Shaping an antibody against a rhodanese domain-containing protein

How can an antibody grip a surface where charged and oily side chains lie side by side? Charges need partners or water, while hydrocarbon prefers to be covered. This site on a rhodanese domain-containing protein from Pseudomonadota poses both demands, with glutamate, aspartate and lysine set among leucines and isoleucines.

Target sequence: MRTLILCVVLWLSSSLVASEKPYAPESLPGATILTAEEVISLILANPDLIVIDSRKKTEYIKGHIEGAINILNTELLLEDLDLLVPDRTTALLFYCNGLRCLRSSDSITRVVGWGYTNIYWFRGGWKEWTEKRLPVVTE

Starting antibody Fv: VH: QVQLVQSGAEVKKPGASVKVSCKAFGYTFTNHYIHWVRQAPGQGLEWVGWINADDGDTNYAQKFQGRVTMTRDTSISTAYMELSRLRSDDTAVYYCARDSKALGALAIWGQGTMVTVSS VL: DIQMTQSPSSVSASVGDRVTIACRASESIGTDLNWYQQRPGKAPQLLIYAASNLLSGVPSRFSGSGSGTDFTLTINSLQPEDFATYYCQQSYSSSWTFGGGTKLEIK

All structures and binding effects described here are inferred by computation, and none has been measured. Numbering is sequential along each chain. Antibody residues are marked VH or VL, and the current lead is initially the starting Fv.

1. What does VH Ala107→Asp do in CDR-H3? Predicted binding is reduced. The alanine only grazes target Leu83, and with aspartate the antibody cannot be placed reliably. A negative charge may be unwelcome beside a leucine on an already acidic surface.

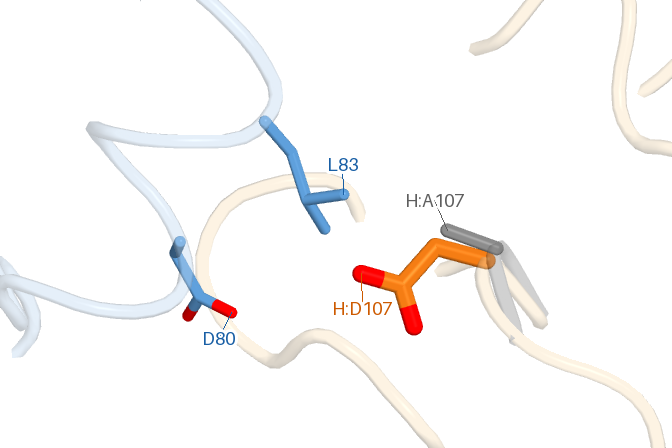
VH Ala107→Asp is laid onto the earlier pose near target Asp80 and Leu83, with the old side chain gray, the new one orange and target residues blue. Dashes in these pictures mark polar contacts in a single prediction; some don't hold up in repeat predictions, and the text doesn't count them.

2. How does VL Asp32→Gly fare in CDR-L1? It reduces predicted binding. The aspartate forms a salt bridge with target Lys57, which glycine has no side chain to make. No dependable complex emerges, plausibly because this charge pair is gone, although a looser loop could contribute.

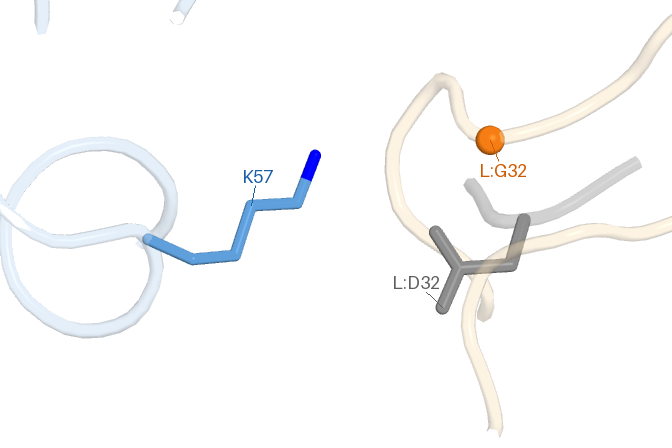
VL Asp32→Gly is shown with target Lys57.

3. What follows from VH Tyr27→Phe in CDR-H1? Predicted binding is essentially unchanged, and the substitution is not kept. Tyrosine rests against target Glu79, whereas phenylalanine, lacking the hydroxyl, hardly reaches it. Meanwhile VH Ala102 gains contact with target Asp80. Either the tyrosine contact matters little or the new one offsets its loss.

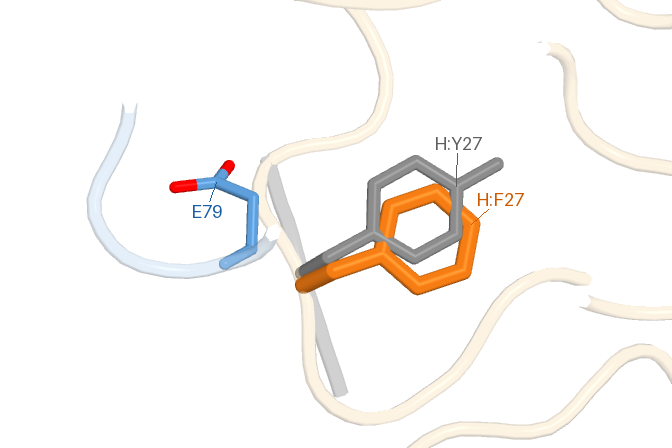
VH Tyr27→Phe is shown with target Glu79.

4. What happens with VH Ser100→Tyr in CDR-H3? The design has reduced predicted binding. Serine's hydroxyl forms a hydrogen bond with target Asp80. Tyrosine carries its hydroxyl much farther out, on a rigid ring, and probably cannot make the same bond, but the modelled complex is too uncertain to show where it goes.

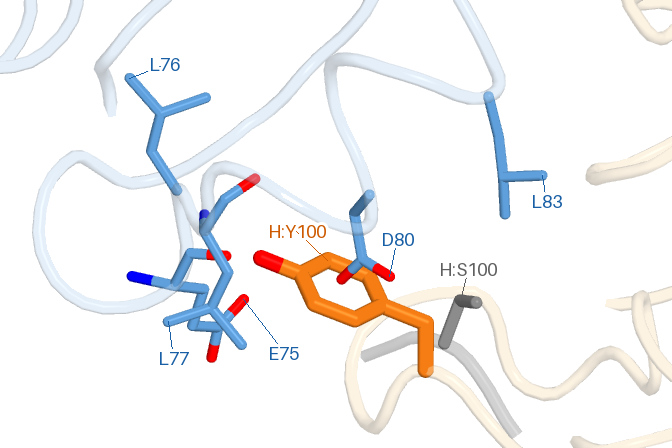
VH Ser100→Tyr is laid onto the earlier pose near target Glu75, Leu76, Leu77, Asp80 and Leu83.

5. What is the effect of VL Asp32→Ser? Predicted binding is reduced. Serine is polar but short and neutral, so it cannot reproduce the salt bridge to target Lys57, and no clear binding arrangement is found. Since serine and glycine both fall short, lost charge pairing is a likelier explanation than glycine's flexibility.

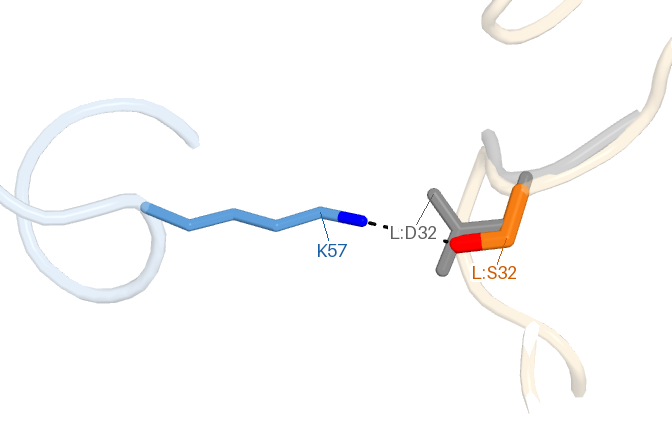
VL Asp32→Ser is shown with target Lys57.

6. How does the antibody respond to VH Asn31→Val in CDR-H1? Its predicted binding is reduced. Asparagine both lies against target Leu77 and forms a hydrogen bond with target Glu79. Valine might suit the leucine, but its side chain offers the carboxylate nothing. That is a plausible cause, though the new contacts cannot be assigned with confidence.

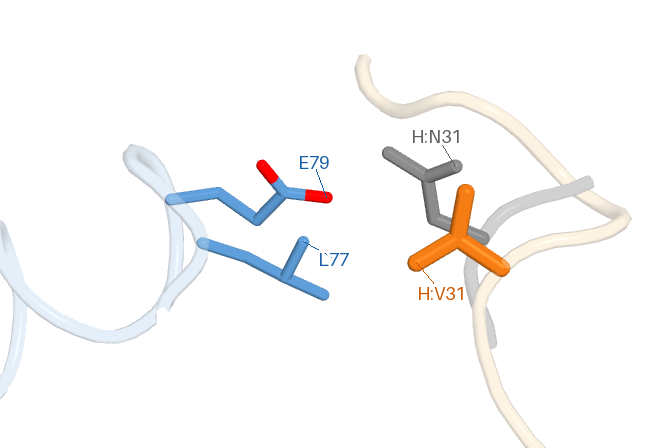
VH Asn31→Val is shown with target Leu77 and Glu79.

7. What comes of VL Thr31→Ala in CDR-L1? It leaves predicted binding about the same, so threonine stays. Threonine sits against target Glu139, which the smaller alanine merely brushes. This contact with the target's last residue seems to contribute little.

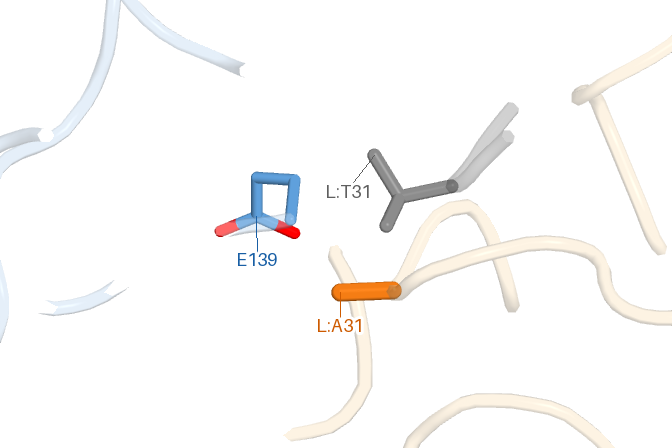
VL Thr31→Ala is shown with target Glu139.

8. What does VH Ile108→Tyr do at the end of CDR-H3? Predicted binding is reduced. Isoleucine makes only glancing contact with target Leu83, and the tyrosine design has no trustworthy placement. So slight a contact does not explain the result, but a larger ring might disturb the base of the loop.

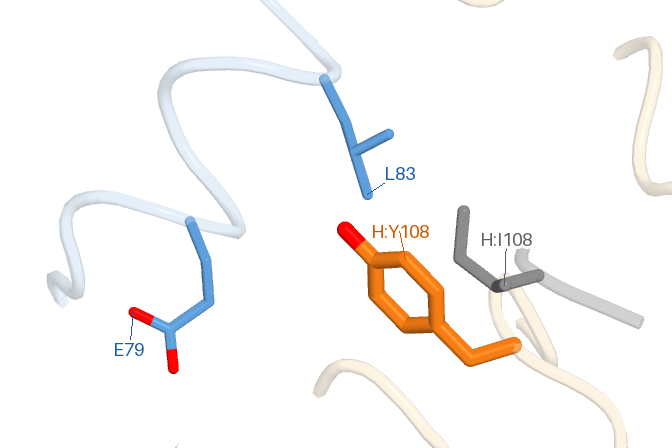
VH Ile108→Tyr is shown with target Glu79 and Leu83.

9. How does VH Ser100→Trp compare with the current lead? Predicted binding is roughly unchanged, and serine is retained. Tryptophan gives up the hydrogen bond to target Asp80 and instead lies against that residue and target Leu84. Elsewhere, VL Tyr49 gains contact with target Ile69, while VH Leu103 loses target Leu84. The gains and losses appear to balance.

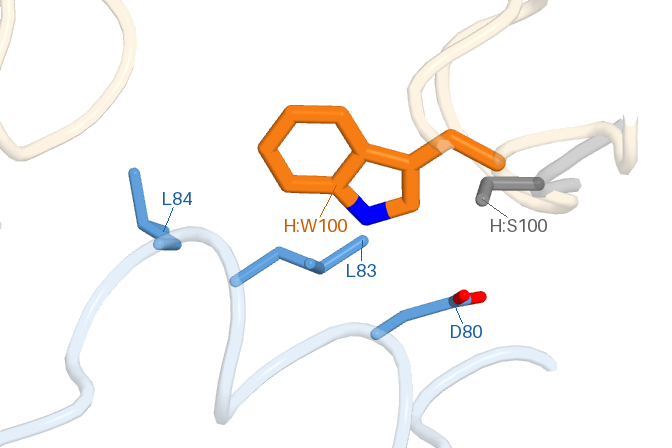
VH Ser100→Trp is shown with target Asp80, Leu83 and Leu84.

10. What follows from the framework substitution VL Tyr49→Ile? Predicted binding is improved, and this design becomes the current lead. Both side chains meet target Leu84, so the contact changes lie elsewhere. VH Ala102, Leu103 and Ala107 gain packing against target Glu75, Asp80 and Leu83, respectively, while VH Tyr27 loses its packing against target Glu79. The smaller isoleucine may preserve a hydrophobic contact while letting CDR-H3 settle closer.

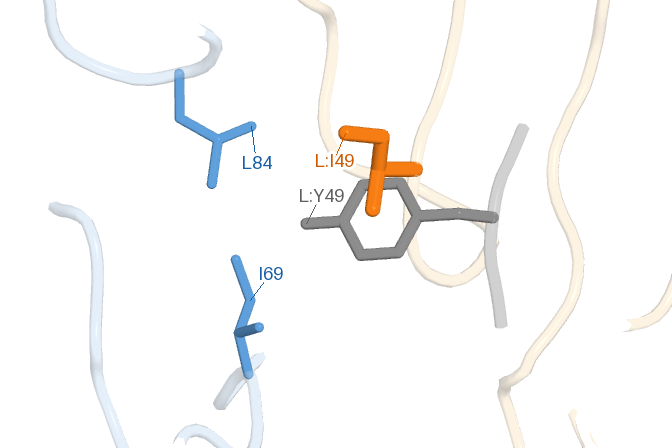
VL Tyr49→Ile is shown with target Ile69 and Leu84.

11. What happens with VH Leu103→Val in CDR-H3? Predicted binding is greatly reduced. In the current lead, leucine spans target Ile71, Asp80 and Leu84, whereas valine yields no convincing complex. Valine is also hydrophobic, but it is shorter and branches nearer the backbone, suggesting that reach and shape matter here.

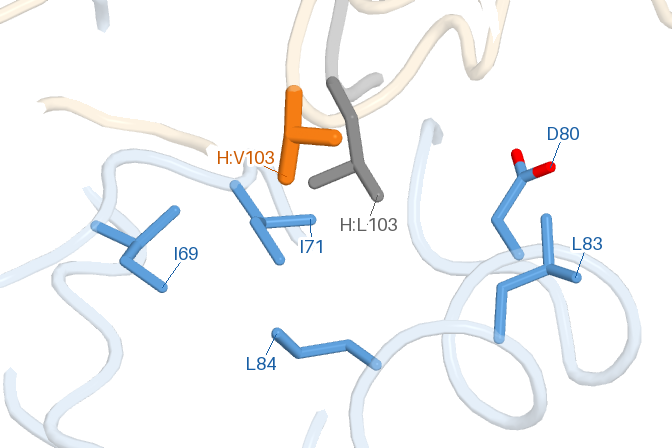
VH Leu103→Val is shown with target Ile69, Ile71, Asp80, Leu83 and Leu84.

12. How does VL Ser52→Lys fare in CDR-L2? It improves predicted binding and joins VL Ile49 in the current lead. Serine has no consistent target contact, lysine just skims target Gly67, and the hydrogen bond from VH Ser100 to target Asp80 disappears. These contacts do not explain the gain. Added positive charge may complement the acidic site from a distance.

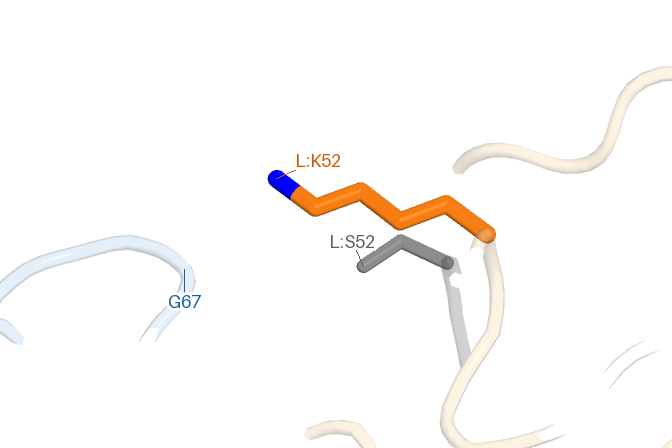
VL Ser52→Lys is shown with target Gly67.

13. What is the effect of VH Ser100→Phe? Predicted binding is greatly improved, and the substitution is carried forward. Serine by now only brushes target Asp80 and Leu83, whereas phenylalanine packs against both. VH Asn31 regains its hydrogen bond to target Glu79, and VH His32 picks up target Leu77. VH Leu103 trades target Ile71 and Leu84 for Ile69, and VH Ala107 eases off target Leu83. The ring seems to fill space that serine leaves open, perhaps fitting better without tyrosine's hydroxyl or tryptophan's bulk. However, those rings were tried before the VL substitutions, when serine still had a hydrogen bond to lose, so the background may also matter.

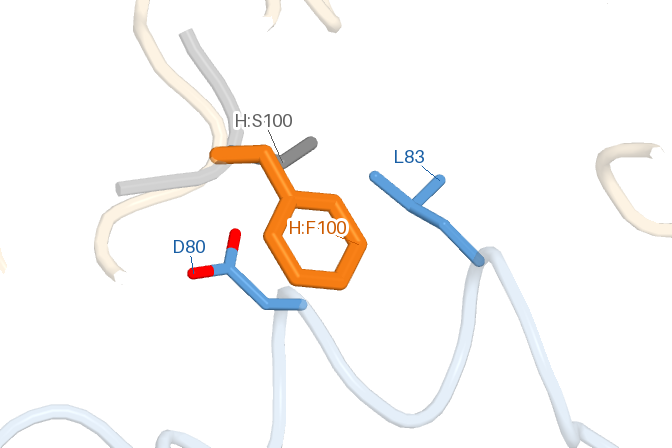
VH Ser100→Phe is shown with target Asp80 and Leu83.

14. What comes of VH Phe100→His? The result is a large reduction in predicted binding. Phenylalanine covers target Asp80 and Leu83, but with histidine the antibody's position is unresolved. Its smaller, more polar ring is probably a poor partner for the leucine, so aromatic character alone seems insufficient.

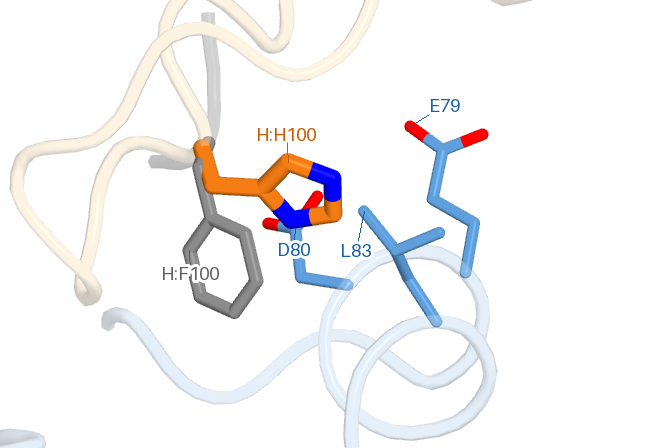
VH Phe100→His is shown with target Glu79, Asp80 and Leu83.

15. How does the current lead respond to VH Ala107→Leu? Its predicted binding is sharply reduced. Leucine presses against target Leu83, which alanine scarcely reaches, and VL Thr31 gains a backbone hydrogen bond to target Glu139. But VH Phe100 loses target Leu83, and both VH Leu103 and VL Asn53 lose target Ile69. The new leucine appears to compete with phenylalanine for the same surface, displacing more valuable contacts than it adds.

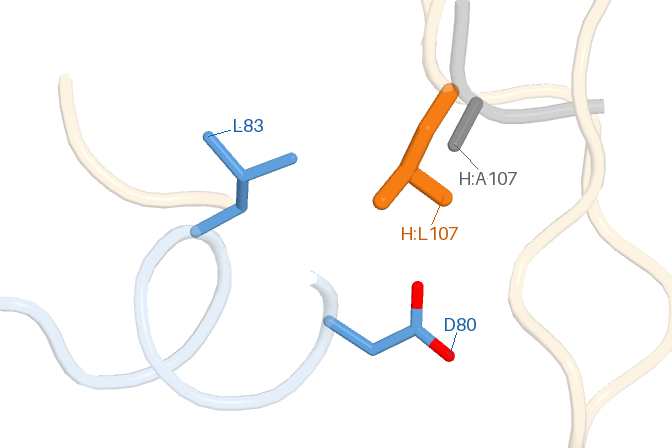
VH Ala107→Leu is shown with target Asp80 and Leu83.

The best design overall is design 13, which combines VL Tyr49→Ile, VL Ser52→Lys and VH Ser100→Phe. Its predicted binding is greatly improved over the start, and its interface is modelled with confidence.

Final sequence: VH: QVQLVQSGAEVKKPGASVKVSCKAFGYTFTNHYIHWVRQAPGQGLEWVGWINADDGDTNYAQKFQGRVTMTRDTSISTAYMELSRLRSDDTAVYYCARDFKALGALAIWGQGTMVTVSS VL: DIQMTQSPSSVSASVGDRVTIACRASESIGTDLNWYQQRPGKAPQLLIIAAKNLLSGVPSRFSGSGSGTDFTLTINSLQPEDFATYYCQQSYSSSWTFGGGTKLEIK

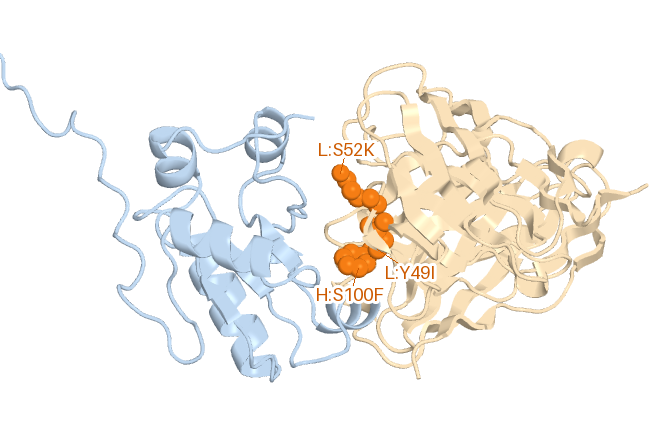
The final complex is shown with the target pale blue, the antibody pale orange and the side chains that differ from the start as orange spheres.

The predictions favor a binder that gives the target's charges specific partners. VL Asp32 pairs with target Lys57, and VH Asn31 forms a hydrogen bond with target Glu79. VH Arg98 makes a salt bridge with target Asp80 and VH His32 also bonds to target Glu79, although neither is tested by substitution.

Around these polar contacts, the predictions favor hydrophobic side chains of particular shapes: phenylalanine at VH 100 against target Asp80 and Leu83, leucine at VH 103 reaching target Ile69, and isoleucine in place of tyrosine at VL 49. They also favor lysine at VL 52, on the fringe, and a small alanine at VH 107, while VH 27 and VL 31 tolerate modest trimming. They argue against removing the charge at VL 32 or the hydrogen bond at VH 31, shortening VH 103, and placing histidine or tyrosine at VH 100, aspartate or leucine at VH 107, or tyrosine at VH 108.